The target is the sporulation protein YqfC from Bacillota.

Target sequence: MGDIMLKDLRTYILENEFKINILIGKIDIVNYIEIDHFDDTKIMVRYEKGLVVIKGENLTISKLLNDELLILGKIKSFEFK

Starting antibody Fv, with VH and VL each numbered sequentially: VH: QVQLVQSGAEVKKPGSSVKVSCKASGGTFSRSIVSWVRQAPGQGLEWMGWILTASGYTNYAQKFQGRVIITADESSNTAYMELNSLKSEDTAVYYCAKPPSRGRGGSSLYDALILDIWGQGTMVTVSS VL: DIVLTQTPLSLPVSLGDQASISCRSSQSLLRGNGNTYLHWYLQKPGQSPKLLIYKVSNRASGVPDRFSGSGSGTDFTLKISRVEAEDLGVYFCSQSRQFTPITFGAGTKLELK

A model of the two together, with the target as the first chain:
Amino acid sequence: MGDIMLKDLRTYILENEFKINILIGKIDIVNYIEIDHFDDTKIMVRYEKGLVVIKGENLTISKLLNDELLILGKIKSFEFK
Amino acid sequence: QVQLVQSGAEVKKPGSSVKVSCKASGGTFSRSIVSWVRQAPGQGLEWMGWILTASGYTNYAQKFQGRVIITADESSNTAYMELNSLKSEDTAVYYCAKPPSRGRGGSSLYDALILDIWGQGTMVTVSS
Amino acid sequence: DIVLTQTPLSLPVSLGDQASISCRSSQSLLRGNGNTYLHWYLQKPGQSPKLLIYKVSNRASGVPDRFSGSGSGTDFTLKISRVEAEDLGVYFCSQSRQFTPITFGAGTKLELK
């Protein structure tokens, strides 16, 4: 039987959770489902329970994976819908 | 309208490296994804990786991870693909390709990997 | 990785024939935006591949209307209503449903009998 340590289970759950890491001048979005919209002023990203809308200026993609998106630029706001 | 012009054919020995260039003419690589695809003689198309030209971020096919380096130089409007530790199996034509030009207004990121404009190809022959 | 399976691998035709090429995906190519990211390329002898059809059924600029694409989900078809000499070559399907990796079918060679 495979053993699952509580630590390994918590690590697995955290690794698969939708997360937004907000840093100065950048936003890292992990475990997203869909990029509904992207331009240099607005980005809309879907997760399992809803949508996040990010507004800003000169938004660019600095990392793009199937489930991770790193955005650079002047971030003005974000809103969960 | 936009053309992709690649560097000339190369003959290489096993264990060496090759660096193929791809220059956009009549347009720009600005805010684009540039893909590299190869084709061994008599074989199908094989995706190697792509680069986001604005940031320099790259994704590589697992097969080439650790051997391929894709770069872009915005000042010269040129992308590059370097393949290291060459083997005879790397004998192929190497293509660069890019998506359609963006229209006015926003664009879908999922369209950025449609390979609309292709370079003429660069034959790389690896032989001892 | 999303695997694309093309059939047939070789398709002998006479000029003026209708031709049909199949591409099957190991998983759905539909995204939440309503688009399906299956594309067709033609590579004529000695040439680079050329985009023919994108997102299932949209003809690329300059592609004659004798080429049509159809399908949904995992099953897709490229049809040529009347084959001309300039249509000979190898047809590849490709998917870009994911940002990484992009994958291609093995190709279907359209050739004269």
């Amino acid at each position: 039987m495979g053993d699952i340590m509580l630590k390994d289970l918590r690590t697995y759950i955290l690794e698969n959770e939708f997360k937004i890491n907000i840093l100065i001048g950048k936003i890292d979005i992990v475990n997203y489902i869909e990029i509904d919209h992207f331009d240099d002023t607005k980005i809309m990203v879907r997760y399992e329970k809803g949508l996040v809308v990010i507004k800003g200026e000169n938004l660019t993609i600095s990392k793009l994976l199937n489930d991770e998106l790193l955005i650079l630029g002047k971030i003005k706001s974000f809103e969960f819908k | 309208q936009v053309q992709l012009v690649q560097s000339g054919a190369e003959v290489k020995k096993p264990g060496s490296s090759v660096k193929v260039s791809c220059k956009a003419s009549g347009g720009t690589f600005s805010r684009s994804i540039v893909s590299w695809v190869r084709q061994a003689p008599g074989q199908g198309l094989e995706w190697m990786g792509w680069i986001l030209t604005a940031s320099g971020y790259t994704n590589y096919a697992q097969k080439f991870q650790g051997r391929v380096i894709i770069t872009a130089d915005e000042s010269s409007n040129t992308a590059y693909m370097e393949l290291n530790s060459l083997k005879s199996e790397d004998t192929a034509v190497y293509y660069c390709a890019k998506p359609p030009s963006r229209g006015r207004g926003g664009s879908s990121l999922y369209d950025a990997l449609i390979l609309d404009i292709w370079g003429q190809g660069t034959m790389v022959t690896v032989s001892s | 990785d999303i695997v694309l399976t093309q059939t047939p691998l070789s398709l002998p035709v006479s000029l003026g024939d209708q031709a049909s090429i199949s591409c099957r995906s190991s998983q759905s190519l539909l995204r939440g935006n309503g688009n399906t990211y299956l594309h067709w390329y033609l590579q004529k002898p000695g040439q680079s591949p050329k985009l023919l059809i994108y997102k299932v059924s949209n003809r690329a600029s300059g592609v004659p209307d004798r080429f049509s694409g159809s399908g949904s989900g995992t099953d897709f078809t490229l049809k040529i209503s009347r084959v001309e000499a300039e249509d000979l070559g190898v047809y590849f399907c490709s998917q870009s449903r994911q940002f990484t990796p992009i994958t291609f079918g093995a190709g279907t060679k359209l050739e004269l009998k």

All structures and binding effects are computational estimates that have not been tested by experiment.

Binding with VH L52V is predicted to worsen sharply. In the parent, the best design so far, Leu52 of CDR-H2 rests against target Ile61. Valine is shorter and branches nearer the backbone, so it may not reach this hydrophobic partner, although the variant yields no reliable structure to confirm this. The parent is kept.

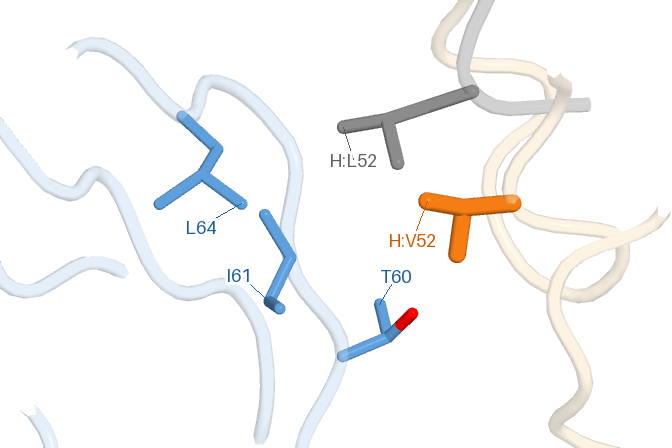
VH L52V near target Thr60, Ile61 and Leu64, with the old side chain gray, the new one orange and the target blue. Dashes in these pictures mark polar contacts in a single prediction; only those that persist from model to model count as bonds in the text.

VH Y57P + VL R31K + VL T100V is likely beneficial for binding relative to the parent. In CDR-H2, Tyr57 lies along target residues 62–65, whereas the compact Pro57 meets Ile61 and Ser62. In CDR-L1, Lys31 still touches target Glu34 but lacks the arginine's salt bridge to it and hydrogen bond to the Ile33 backbone. Val100 of CDR-L3 preserves a main-chain hydrogen bond to target Asn66. These contacts do not explain the gain, and no single replacement can be credited. The variant becomes the parent.

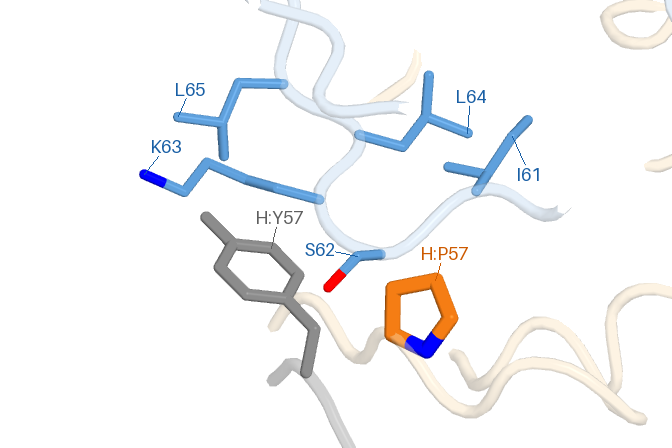
VH Y57P beside target residues Ile61 to Leu65.

In the presence of VH S32T + VL K31H, predicted binding is greatly diminished. Ser32 of CDR-H1 has no persistent target contact, while VL Lys31 lies against target Glu34. Histidine is shorter and mostly neutral, which may suit that acid less well, but the complex cannot be modeled reliably and the two effects are inseparable. Neither replacement is kept.

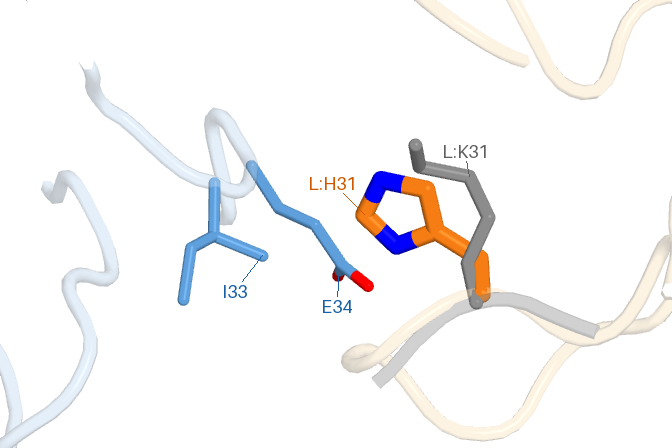
VL K31H, overlaid on the parent's pose, near target Ile33 and Glu34.

Here VL G32D + VL F99Y + VL V100T lowers predicted binding steeply, leaving no dependable pose. In the parent, the backbone of CDR-L1 Gly32 hydrogen-bonds to target Glu34, and Phe99 of CDR-L3 covers target Ile35 and Leu64. Aspartate could repel the glutamate, and tyrosine would bring a hydroxyl to a hydrophobic patch. Thr100 merely restores the starting residue. The parent stands.

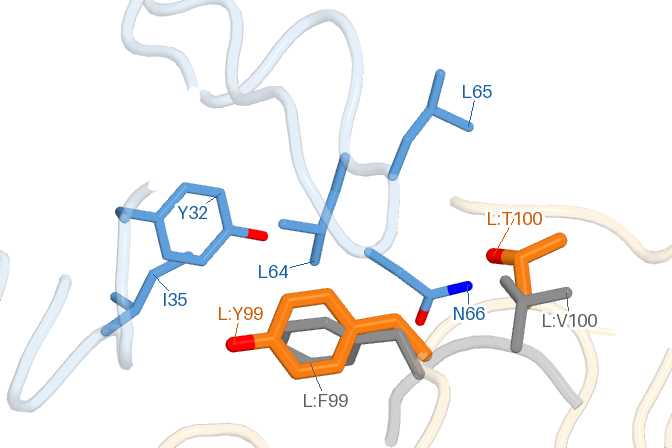
VL F99Y + VL V100T near target Ile35, Leu64 and Asn66.

Carrying VL K31Y + VL V100L, the binder is expected to engage the target far less readily. A neutral ring replaces the flexible lysine beside target Glu34, and a longer side chain replaces the valine whose backbone bonds to target Asn66. Either might crowd the interface, but no credible pose emerges to show it, and both are discarded.

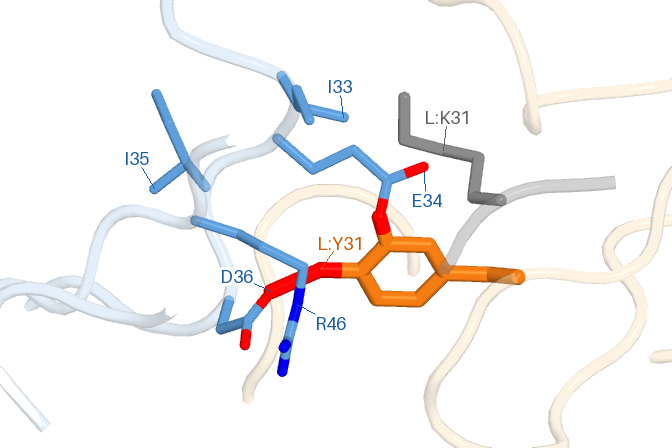
VL K31Y near target Ile33, Glu34 and Ile35.

Binding with VH Y110R is predicted to improve. Tyr110 of CDR-H3 contacts target Glu34 and Ile35 and hydrogen-bonds to the Ile35 backbone. Arg110 instead bonds to the Ile33 backbone and forms a salt bridge with Glu34, and this charge pairing plausibly drives the gain. VH Ser108 also acquires a hydrogen bond to Glu34, while VH Ser55 loses its bond to the target Ile61 backbone. Arg110 is carried forward.

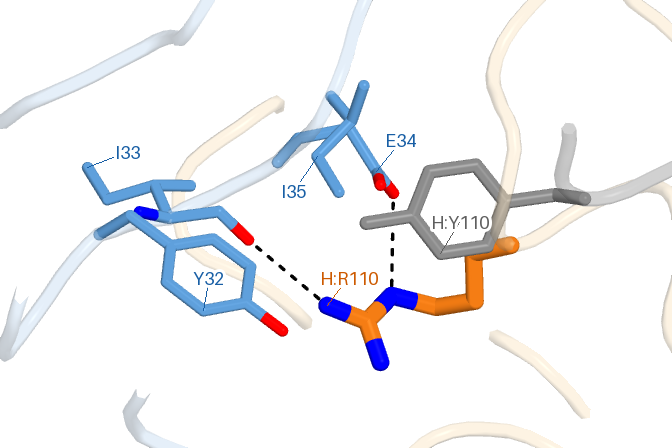
VH Y110R beside target Ile33, Glu34 and Ile35.

VH L109V + VL F99L is likely neutral for binding. Like the leucine, Val109 of CDR-H3 pairs with the main chain of target Ile35 and nestles against Ile35 and Leu64. VL Leu99 retains target Leu64 and the backbone bond to Asn66 but gives up Tyr32. Smaller hydrophobic side chains thus seem tolerated, without advantage, and the parent is unchanged.

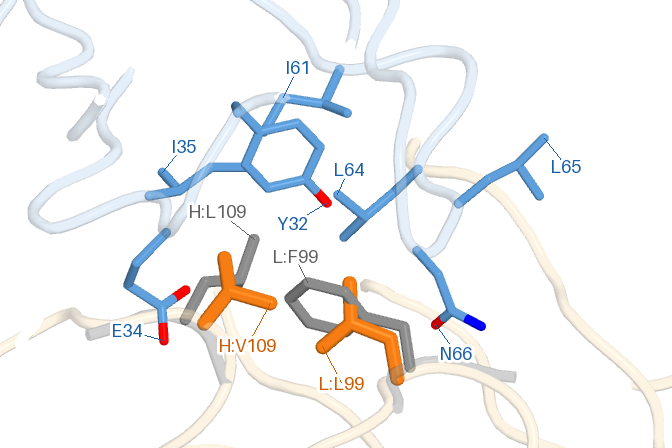
VL F99L + VH L109V near target Tyr32, Ile35, Leu64 and Asn66.

In the presence of VH P57K + VL Y37S, modeled binding appears much diminished. In the parent, Pro57 lies along target residues 61–64, and Tyr37 of CDR-L1 hydrogen-bonds to target Glu34. Lysine would loosen the loop and place a positive charge near target Lys63, while serine is probably too short to reach Glu34. With no trustworthy structure, the cause remains open. Both are dropped.

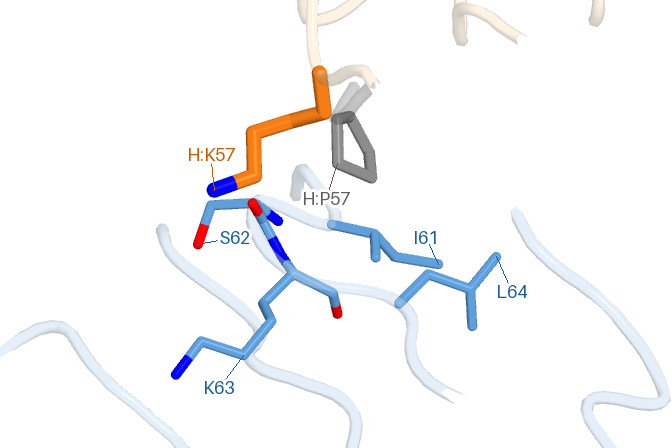
VH P57K, overlaid on the parent's pose, near target residues Ile61 to Leu64.

Here VH R110N lowers predicted binding substantially. The short, neutral asparagine only grazes target Glu34, forfeiting both the salt bridge and the bond to the Ile33 backbone. A new hydrogen bond from VL Asn33 to Glu34 does not compensate, suggesting that the arginine's reach and charge matter. Arg110 stays.

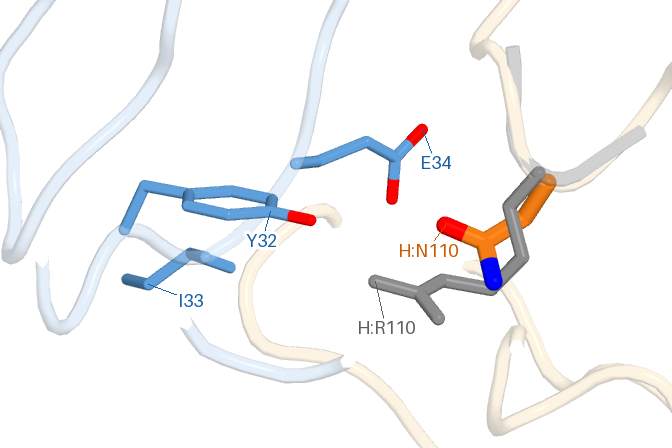
VH R110N near target Ile33 and Glu34.

Given VL K31L, the binder is expected to bind more readily. In the current parent, Lys31 lies against target Ile33 rather than Glu34, and leucine keeps that contact. With VH Arg110 already pairing with the acid, a nonpolar side chain probably suits the isoleucine better than a charged one. This variant is the new parent.

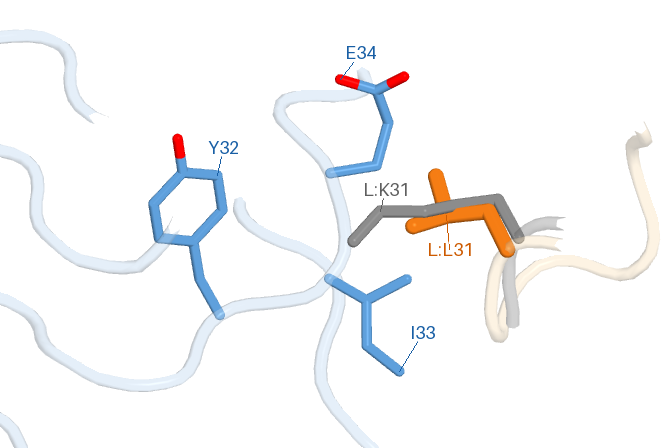
VL K31L beside target Tyr32, Ile33 and Glu34.

Binding with VH S108W + VL Y37L improves in the prediction. Ser108 of CDR-H3 hydrogen-bonds to target Glu34, whereas Trp108 spreads over Ile35, His37 and Phe38 and forms main-chain hydrogen bonds with Ile35 and Asp36. VL Tyr37, by now only brushing Glu34, gives way to a leucine with no lasting contact. The added burial and strand-like pairing offer a plausible explanation, although the tryptophan is not tested alone. Both replacements are retained.

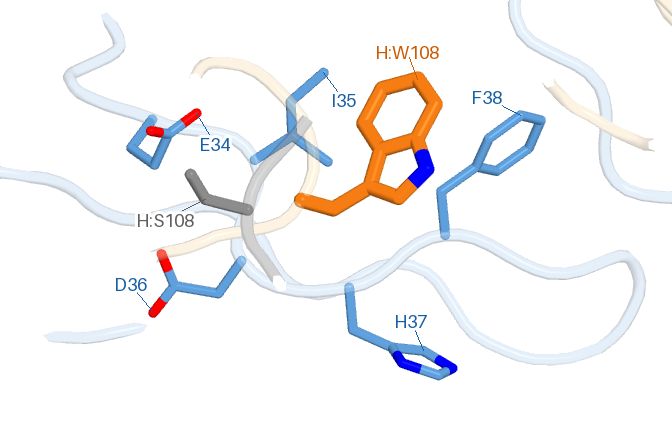
VH S108W beside target residues Glu34 to Phe38.

VH R31K + VL Q98N is likely neutral for binding relative to the parent. Arg31 of CDR-H1 leans on target Phe38 and Asp39, while lysine only skims Asp39 and Asp40. In CDR-L3, Asn98 touches target Asn66 as the glutamine does. Both replacements conserve their chemistry, and neither is adopted.

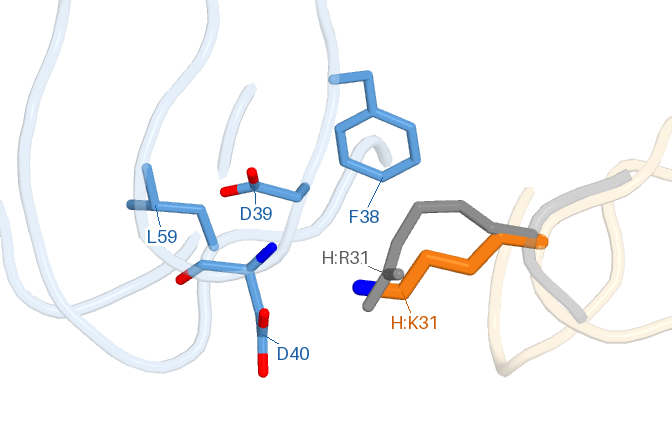
VH R31K near target Phe38, Asp39 and Asp40.

In the presence of VH L109E, predicted binding is strongly diminished. Leu109 sits among target Tyr32, Ile35 and Leu64. Glutamate keeps the main-chain bond to Ile35 but abandons those side chains, lying against Glu34 and close to the like charge of Asp36. VH Trp108 also loses its backbone bond to Ile35. Lost hydrophobic contact and repulsion probably both contribute. Leucine is kept.

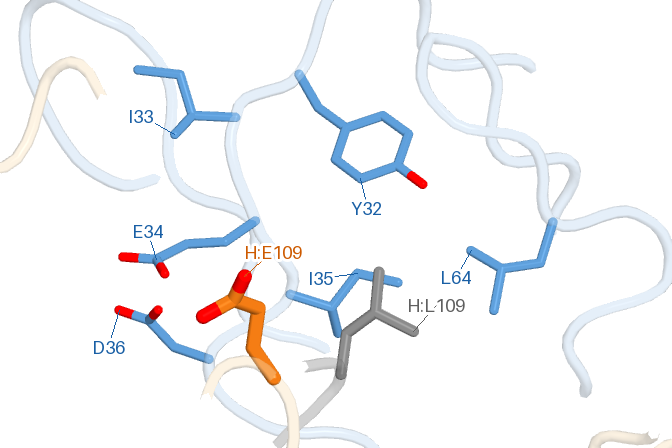
VH L109E near target Tyr32, Glu34, Ile35, Asp36 and Leu64.

Here VL L31H lowers computed binding markedly. Histidine keeps the contact with target Ile33 and adds a hydrogen bond to its backbone. However, VH Arg110 loses its own bond to that backbone and its salt bridge with Glu34, and VH Trp108 loses its bond to Asp36. The histidine may therefore displace a more valuable partner. The parent is retained.

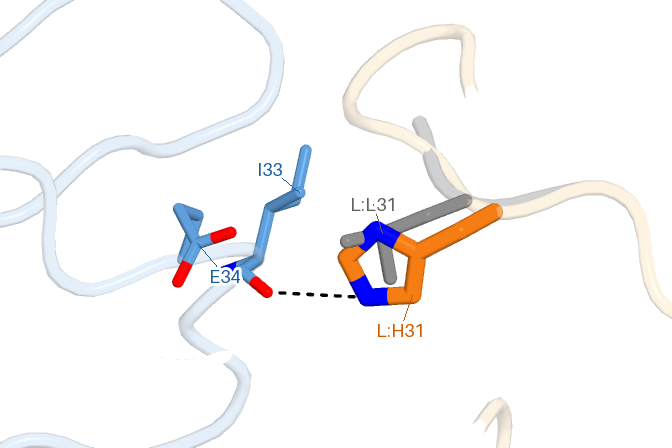
VL L31H beside target Ile33 and Glu34.

Bearing VH L109W + VL L31D + VL V100L, the binder is predicted to bind far less readily, and no pose is well supported. Tryptophan may be too bulky for the leucine's place among target Tyr32, Ile35 and Leu64, and aspartate puts an acid by Ile33, next to Glu34. VL Leu100 recurs from an earlier unfavorable combination but is again not isolated. None is kept.

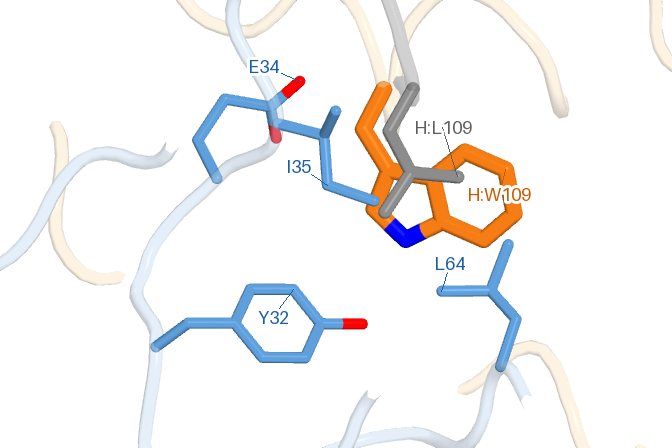
VH L109W near target Tyr32, Glu34, Ile35 and Leu64.

Binding with VH R31K alone is predicted to hold. Lysine trades the arginine's contacts with target Phe38 and Asp39 for a salt bridge to Asp40, and VH Leu52 loses touch with Phe38. These changes may roughly cancel, and the parent remains.

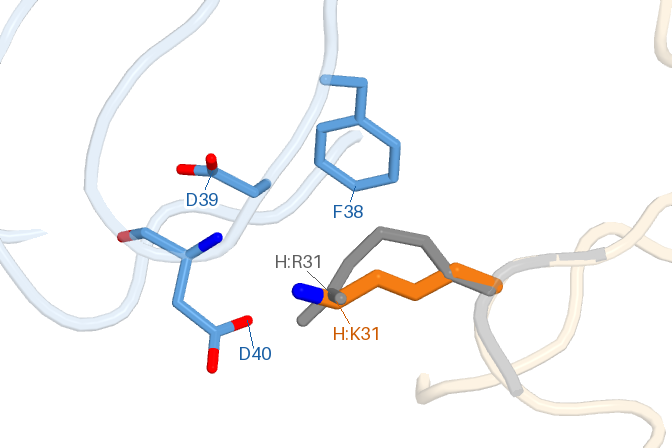
VH R31K beside target Phe38, Asp39 and Asp40.

The best design overall is the variant that introduces VH S108W + VL Y37L. It differs from the start by VH Y57P + Y110R + S108W and VL R31L + Y37L + T100V, and is predicted to bind far better, with a confidently modeled interface.

Final sequence: VH: QVQLVQSGAEVKKPGSSVKVSCKASGGTFSRSIVSWVRQAPGQGLEWMGWILTASGPTNYAQKFQGRVIITADESSNTAYMELNSLKSEDTAVYYCAKPPSRGRGGSWLRDALILDIWGQGTMVTVSS VL: DIVLTQTPLSLPVSLGDQASISCRSSQSLLLGNGNTLLHWYLQKPGQSPKLLIYKVSNRASGVPDRFSGSGSGTDFTLKISRVEAEDLGVYFCSQSRQFVPITFGAGTKLELK

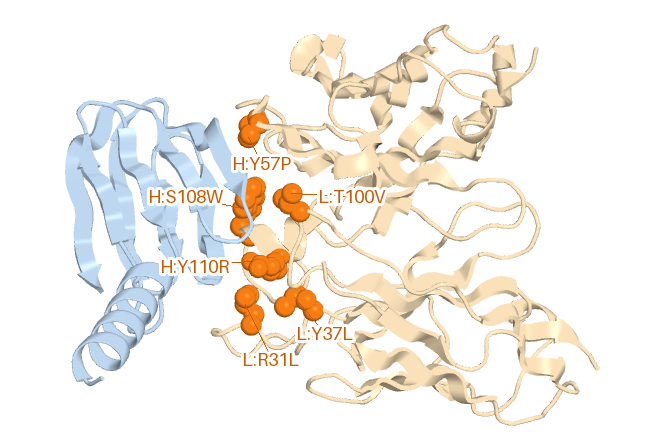
The final complex, with the target pale blue, the binder pale orange and side chains that differ from the start as orange spheres.

The predictions favor a binder that pairs CDR-H3 with the backbone of the target strand at residues 33–36 and covers the adjacent hydrophobic side chains. The preferred residues are a long cation at VH 110 for target Glu34, a modest aliphatic side chain at VH 109 for Ile35 and Leu64, and leucine at VL 31 for Ile33. Tryptophan at VH 108, over target His37 and Phe38, is supported as part of a pair. Along target residues 60–66, the models favor keeping VH Leu52 and Pro57 against Ile61, VH Trp50 and a hydrophobic VL 99 against Leu64, and hydrogen bonds from VH Ser55, VH Asn59 and the CDR-L3 backbone. Either arginine or lysine serves at VH 31, near target Asp39 and Asp40. The predictions disfavor an acid at VH 109, valine at VH 52, a short neutral residue at VH 110 and histidine at VL 31. Evidence against other acids near target Glu34, or greater bulk at VH 109 and VL 100, comes only from combined replacements.